# Editing a nanobody against PdeM

The target is the ligase-associated DNA damage response endonuclease PdeM from Mesonia, or one domain of it.

Target sequence: MITIKDQHFTPDASGVLFWENNKILLVADVHFGKIAHFRKYGSAVPSSAITVNFKKLDEAIKKYNPRKLIFLGDLFHSDYNQEFKLFEHWVKHQNCSILLIKGNHDIVHPSFFKKANLEVLPHLIIGDFYLTHKPEHKPNLFTLCGHLHPGYALSGLGRQKLRLPCFYQTENQMILPAFGTFTGLYLVKSMPNESVYVCTQNEVIKVQ

Starting nanobody, numbered sequentially: EVQLVESGGGLVQAGGSLRLSCVASGITISDNAMAWYRQPPGNERDWVATITQRMTWYADSVKGRFTVSRDNAKNTLYLQMNSLEPEDTATYYCWDNDYEIWGQGTLVTVSS

The predicted pose of the binder on its target:
Amino acid sequence: MITIKDQHFTPDASGVLFWENNKILLVADVHFGKIAHFRKYGSAVPSSAITVNFKKLDEAIKKYNPRKLIFLGDLFHSDYNQEFKLFEHWVKHQNCSILLIKGNHDIVHPSFFKKANLEVLPHLIIGDFYLTHKPEHKPNLFTLCGHLHPGYALSGLGRQKLRLPCFYQTENQMILPAFGTFTGLYLVKSMPNESVYVCTQNEVIKVQ
Amino acid sequence: EVQLVESGGGLVQAGGSLRLSCVASGITISDNAMAWYRQPPGNERDWVATITQRMTWYADSVKGRFTVSRDNAKNTLYLQMNSLEPEDTATYYCWDNDYEIWGQGTLVTVSS
């Protein structure tokens, strides 16, 4: 559990962040359509991989039972719409309210979001928190964002370094790891006063 | 030209009620997130409430007493303030989250 400005957050091994006080599940960089894109251009990715991110979301929603789900940008891959139809169906069956904070790759025509009954905003301020896609300083606010796809090189068994997704907390922001499968990582260069929470397969480990 | 114009402020007794309005011109607010802030005399501007198309959030100090709402046909944001306390005395501002613009403010004074 992480405390920021008197609010409580639970980072999850799946890469989601649960804001306990407001019952908000925060998710960054899902990239729906990316798996179908790889298959279209000849990658040997099985068709069952198309649903993996929906299954991960369903598991996180079941675990935390949020009132609201907020995507912190880059929900869709720009070049493919196959998973968009699956997403429309998936949204209609959710009991929580869903909102998208628009990111770089969310260039799908606004009518598609309206069809999915998905609320879309450029950013959002709730109390002391600034919810946005990209890392950004806002005076007197703490930023919750994604975009960077932060990772950390953890010394693993056998002297190999494991490159794992992480939550990266600075003085004025928390950068969520990318949720989506098949995303790259940007290894963070943390300062001593910053916090790093690494997502392993089953748990989150604070490594500083 | 884009403007947010607040009204409905004034003097009210403790325990009383007041409804603030914020009329938008030059923009349509129906799909935007909007917020109310307040600035007590000699203090910083404090967040009061946020509204989106489907969601609302309130500062702990106003939960249960204040209600944010909007009328999209009138392009107007509202703040219903009940059970007012002297600590609610402030200039109240509306804010459009999407365009990042402020209104001019309306003064609310709550007397004991």

All structures and binding effects here come from computation, not experiment.

## Trial 1: R54Y

Q: What does R54Y do in the binder's CDR2?

A: It brings a large predicted loss. Arg54 hydrogen-bonds to target Asn117, whereas Tyr54 engages target Glu119 through packing and a backbone bond. Binder Asp98 also leaves target Pro122. The bulky, rigid ring may fit poorly, though the contacts alone do not establish why.

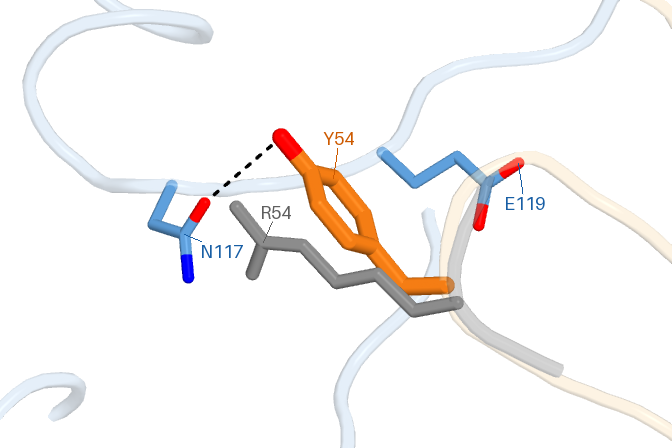
R54Y beside target Asn117 and Glu119, with the old side chain gray, the new one orange and target residues blue. These views use one predicted model apiece and draw its polar contacts as dashes; the text counts only contacts that most of the models share.

## Trial 2: W95Y and E100L

Q: How do W95Y and E100L fare together in CDR3?

A: The modelled interface deteriorates. Tyr95 packs against target Ile125, which Trp95 only grazed, but nonpolar Leu100 cannot keep Glu100's hydrogen bond to target His123 or salt bridge to Lys138. Neither edit is tested alone, so the cause stays uncertain.

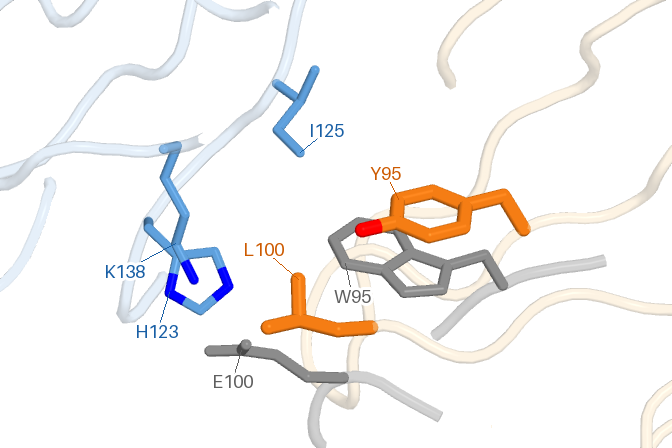
W95Y and E100L with target His123, Ile125 and Lys138.

## Trial 3: A33V

Q: What follows from A33V in CDR1?

A: Predicted binding is essentially unchanged. Valine rests on target Leu121 just as alanine did, while CDR2 gains some contacts and loses others.

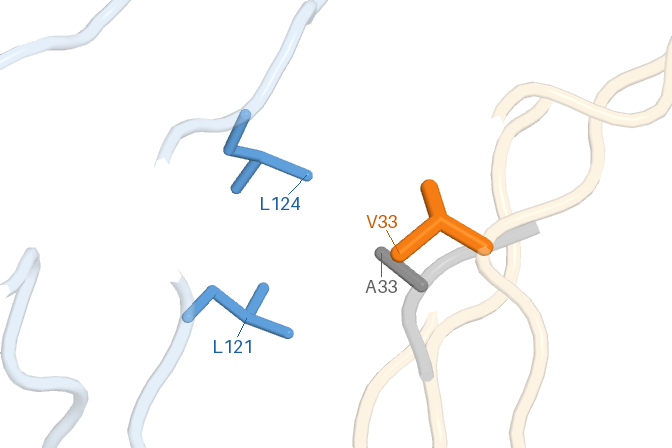
A33V near target Leu121 and Leu124.

## Trial 4: W57F

Q: How does CDR2 respond to W57F?

A: The design is predicted to bind better and becomes the parent, the design that later edits build on. Phe57 keeps tryptophan's contacts with target Ile24, Lys68, Leu124 and Ile126, trading Asn22 for Ile70. The smaller ring may settle more easily into this largely hydrophobic patch. Elsewhere, binder Thr56 and Lys63 gain hydrogen bonds, while Thr50 and Asn97 each lose one.

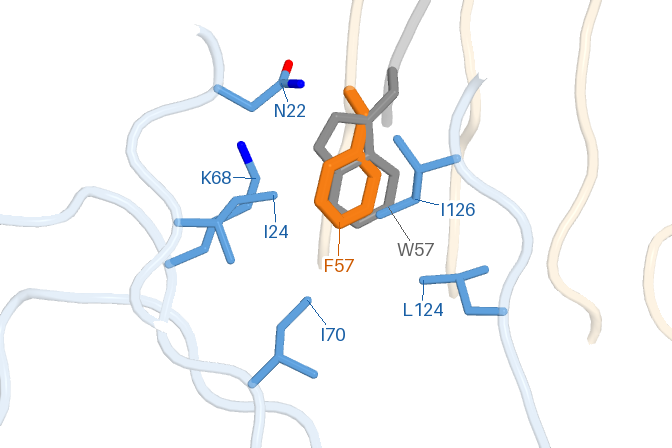
W57F among target Asn22, Ile24, Lys68, Ile70, Leu124 and Ile126.

## Trial 5: T52F and N97S

Q: What happens with T52F in CDR2 and N97S in CDR3?

A: The pair is computed to be strongly unfavorable. In the parent, Thr52 hydrogen-bonds to target Glu119 and touches Leu121 and Leu124, while Asn97 bonds to the target's Ile125 backbone. The variant cannot be placed reliably on the target, so its contacts are unknown. Crowding by phenylalanine or serine's shorter reach could be responsible.

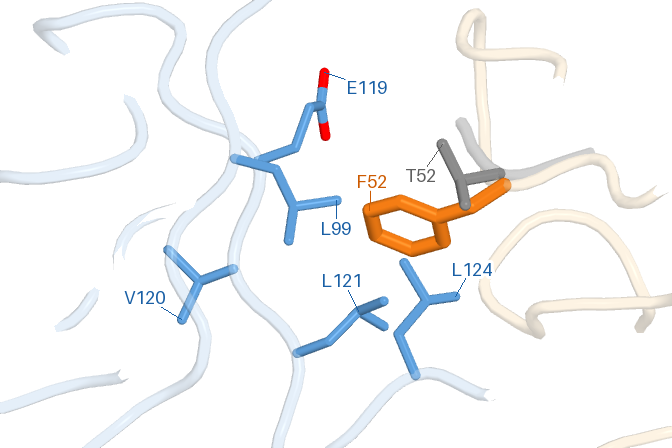
T52F near target Glu119, Leu121 and Leu124.

## Trial 6: Q53N

Q: Does Q53N in CDR2 matter?

A: The modelled interface holds steady. The shorter asparagine stops packing against target Glu119, but the bond from the binder's backbone survives, suggesting that side-chain length matters little here.

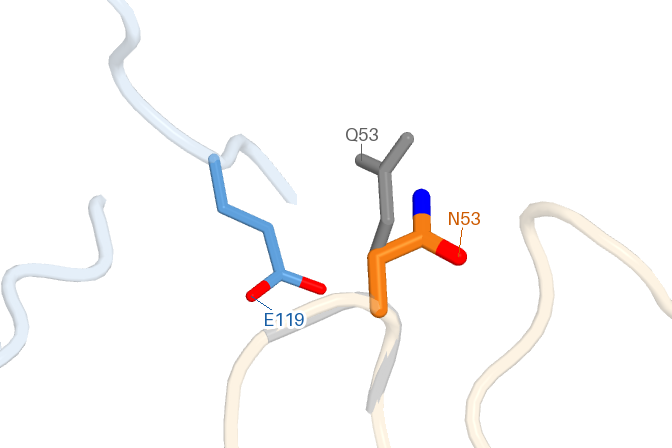
Q53N beside target Glu119.

## Trial 7: A33P

Q: What is the effect of A33P in CDR1?

A: It is predicted to improve binding and joins the parent. Ala33 now only brushes target Leu121 and Leu124, whereas proline packs against both. Binder Asp60 also gains packing on target Asn21. Since valine made no difference in the earlier parent, proline's shape or rigidity may matter more than added bulk.

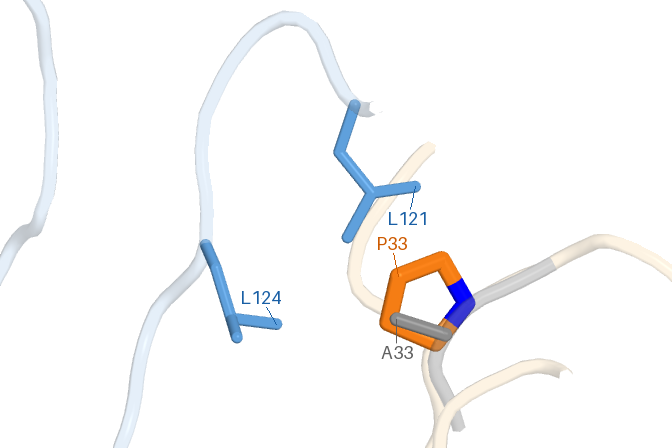
A33P with target Leu121 and Leu124.

## Trial 8: N97Q and D98R

Q: What do N97Q and D98R do in CDR3?

A: They yield a predicted gain, and both are carried forward. Gln97 keeps asparagine's bond to the target's Ile125 backbone and, being longer, also packs on His123 and bonds to its backbone and side chain. Neither Asp98 nor Arg98 makes steady contact, and binder Glu100 loses its salt bridge to target Lys138. Glutamine's reach is a plausible explanation, but the charge reversal could also contribute.

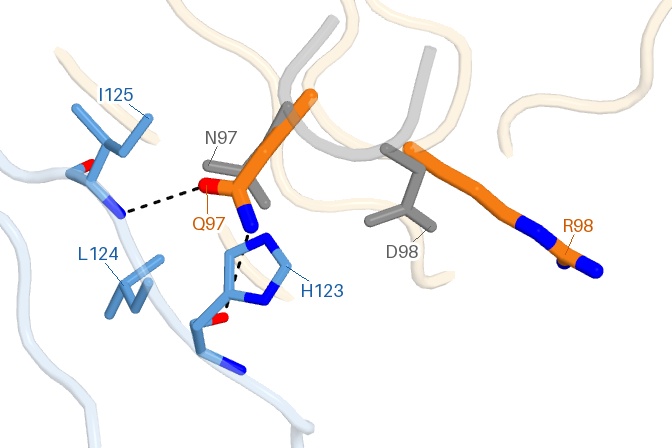
N97Q and D98R near target His123, Leu124 and Ile125.

## Trial 9: Q97V

Q: How does Q97V fare at the same CDR3 position?

A: It is predicted to impair binding. Valine packs on target Ile125 but forfeits all of glutamine's hydrogen bonds, and binder Glu100's restored salt bridge does not compensate. The target's exposed backbone here appears to favor a polar partner.

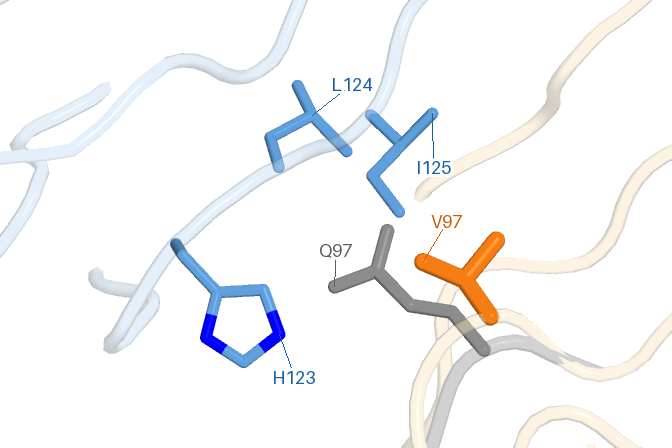
Q97V near target His123, Leu124 and Ile125.

## Trial 10: T50Y

Q: What comes of T50Y in CDR2?

A: The design is predicted to bind worse. Thr50 scarcely reaches target Ile125, while Tyr50 bonds to its backbone and packs along Leu124, Ile125 and Ile126. However, binder Pro33, Thr52 and Phe57 all lose target Leu124, suggesting that the ring displaces its neighbors.

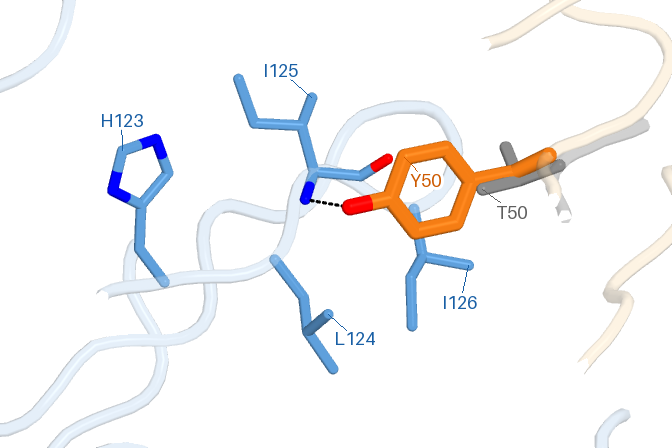
T50Y along target His123, Leu124, Ile125 and Ile126.

## Trial 11: F57L

Q: What does F57L change in CDR2?

A: Predicted binding stays level, so Phe57 remains. Leucine keeps target Ile24, Lys68 and Ile126, exchanging Leu124 for Asn22. This patch apparently accepts a medium-sized hydrophobic side chain, aromatic or not.

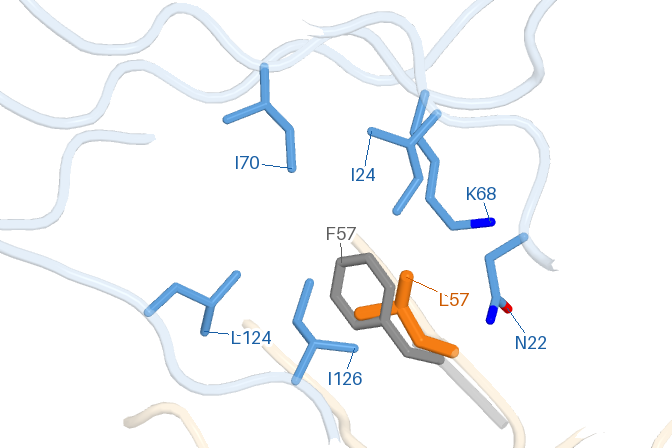
F57L among target Asn22, Ile24, Lys68, Leu124 and Ile126.

## Trial 12: T56W

Q: And T56W, next door in CDR2?

A: It is computed to be neutral. Both residues bond to target Lys68 through their own backbone, and the large ring adds no contact, probably because it points away.

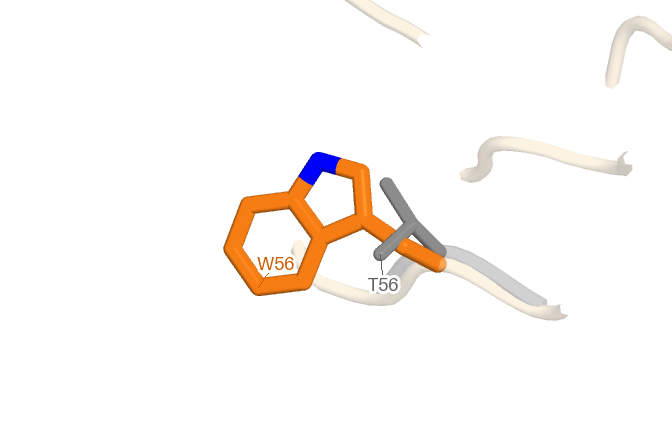
T56W, with no target residue close enough to draw.

## Trial 13: Y58K

Q: How does Y58K affect CDR2?

A: There is no clear predicted change. Tyr58 only skims target Asn22, while Lys58 hydrogen-bonds to it. That bond comes from the binder's backbone, so the new charge seems to go unused.

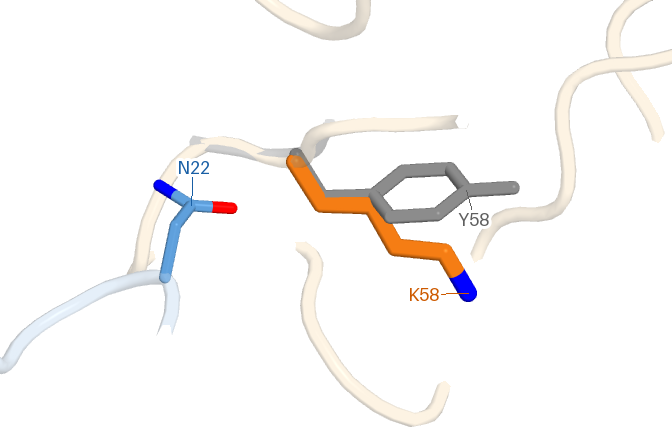
Y58K beside target Asn22.

## Trial 14: R54K

Q: What results from R54K in CDR2?

A: The design is predicted to bind about equally well. Lysine, also long and positive, preserves arginine's hydrogen bonds to target Asn117 and Glu119, giving up only the packing on Asn117.

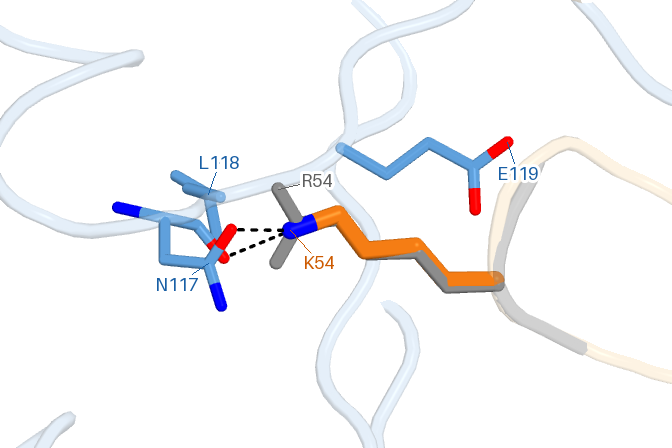
R54K near target Asn117, Leu118 and Glu119.

## Trial 15: R54L

Q: What about R54L at that position?

A: The modelled interface is comparable to the parent's. Leucine loses target Asn117 entirely but retains the packing and backbone bond with Glu119. The charge and Asn117 bonds thus look dispensable, so tyrosine's earlier penalty may reflect its shape or the different parent.

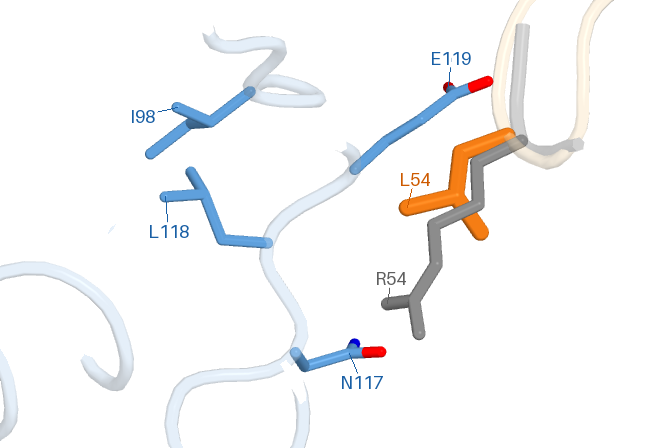
R54L near target Ile98, Asn117 and Glu119.

## Trial 16: T50V

Q: How does T50V play out in CDR2?

A: It gives neither a predicted gain nor a loss. Valine, similar in size to threonine, lightly touches target Leu124 through Gly127. Binder Gln97 loses its bonds to target His123 but gains packing on Ile125, suggesting that those bonds are replaceable while the one to Ile125 persists.

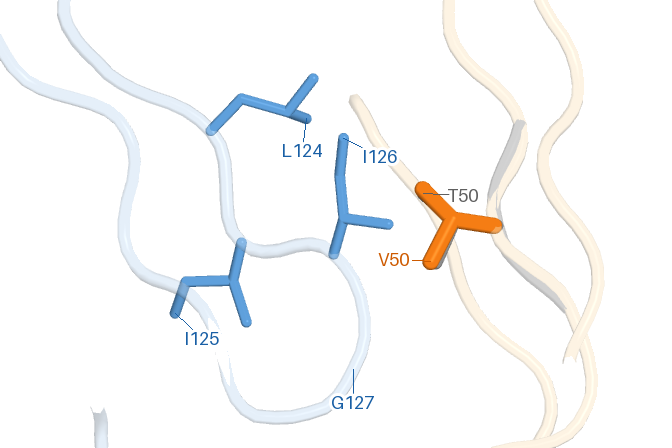
T50V along target Leu124, Ile125, Ile126 and Gly127.

## Trial 17: T52S

Q: What is the outcome of T52S in CDR2?

A: Predicted binding hardly moves. Serine keeps the hydrogen bond to target Glu119 but loses the packing on Leu124, so threonine's methyl group appears optional.

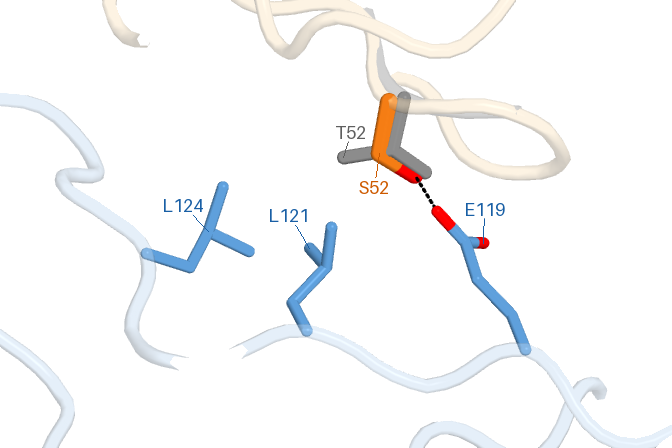
T52S near target Glu119, Leu121 and Leu124.

## Trial 18: N32D and M55R

Q: What do N32D in CDR1 and M55R in CDR2 do together?

A: The modelled interface deteriorates sharply. Binder position 32 has no steady contact either way. Met55 lies against target Lys68, Ser97, Ile98 and Leu99, whereas Arg55 retains only Ser97, adding a hydrogen bond there. A positive charge may suit this partly hydrophobic site beside a lysine poorly, though the two edits are not separated.

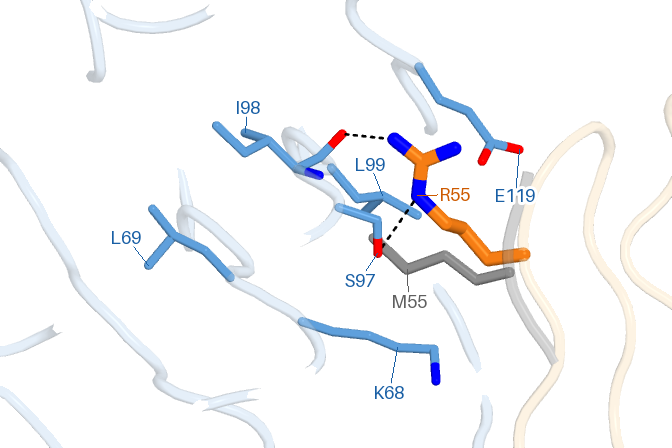
M55R near target Lys68, Ser97, Ile98 and Leu99.

## What this target wants

The best design carries A33P, W57F, N97Q and D98R. It is predicted to bind far better than the start, with a confidently modelled interface.

Final sequence: EVQLVESGGGLVQAGGSLRLSCVASGITISDNPMAWYRQPPGNERDWVATITQRMTFYADSVKGRFTVSRDNAKNTLYLQMNSLEPEDTATYYCWDQRYEIWGQGTLVTVSS

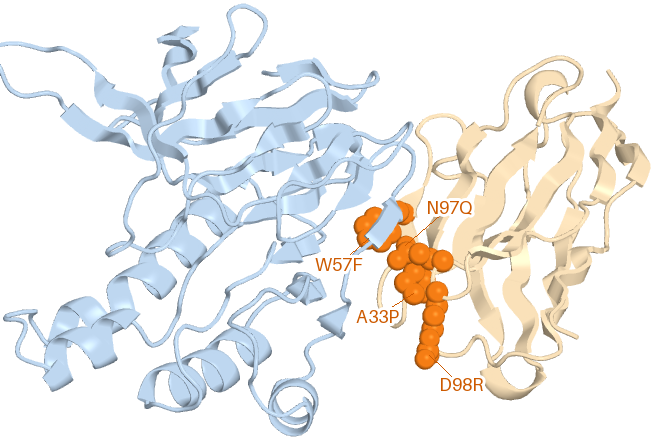
The final complex, with the target pale blue, the binder pale orange and changed side chains as orange spheres.

The predictions favor hydrophobic packing that fits without crowding. Binder Pro33 covers target Leu121 and Leu124, and phenylalanine or leucine at binder position 57 suits the patch around target Ile24 and Ile126. Binder Met55 contacts target Ile98 and Leu99, binder Trp47 meets target Ile126, and binder Trp95 meets target Ile125.

They also favor polar partners at two sites: binder Gln97 for the target's Ile125 backbone, and threonine or serine at binder position 52 for target Glu119. Binder position 50 does best with a small side chain, while 53, 56 and 58 tolerate the substitutions tried, and 54 accepts arginine, lysine or leucine.

The models argue against tyrosine at binder positions 50 and 54 and valine at 97. T52F with N97S, W95Y with E100L, and N32D with M55R are also computed to be unfavorable, although only as pairs.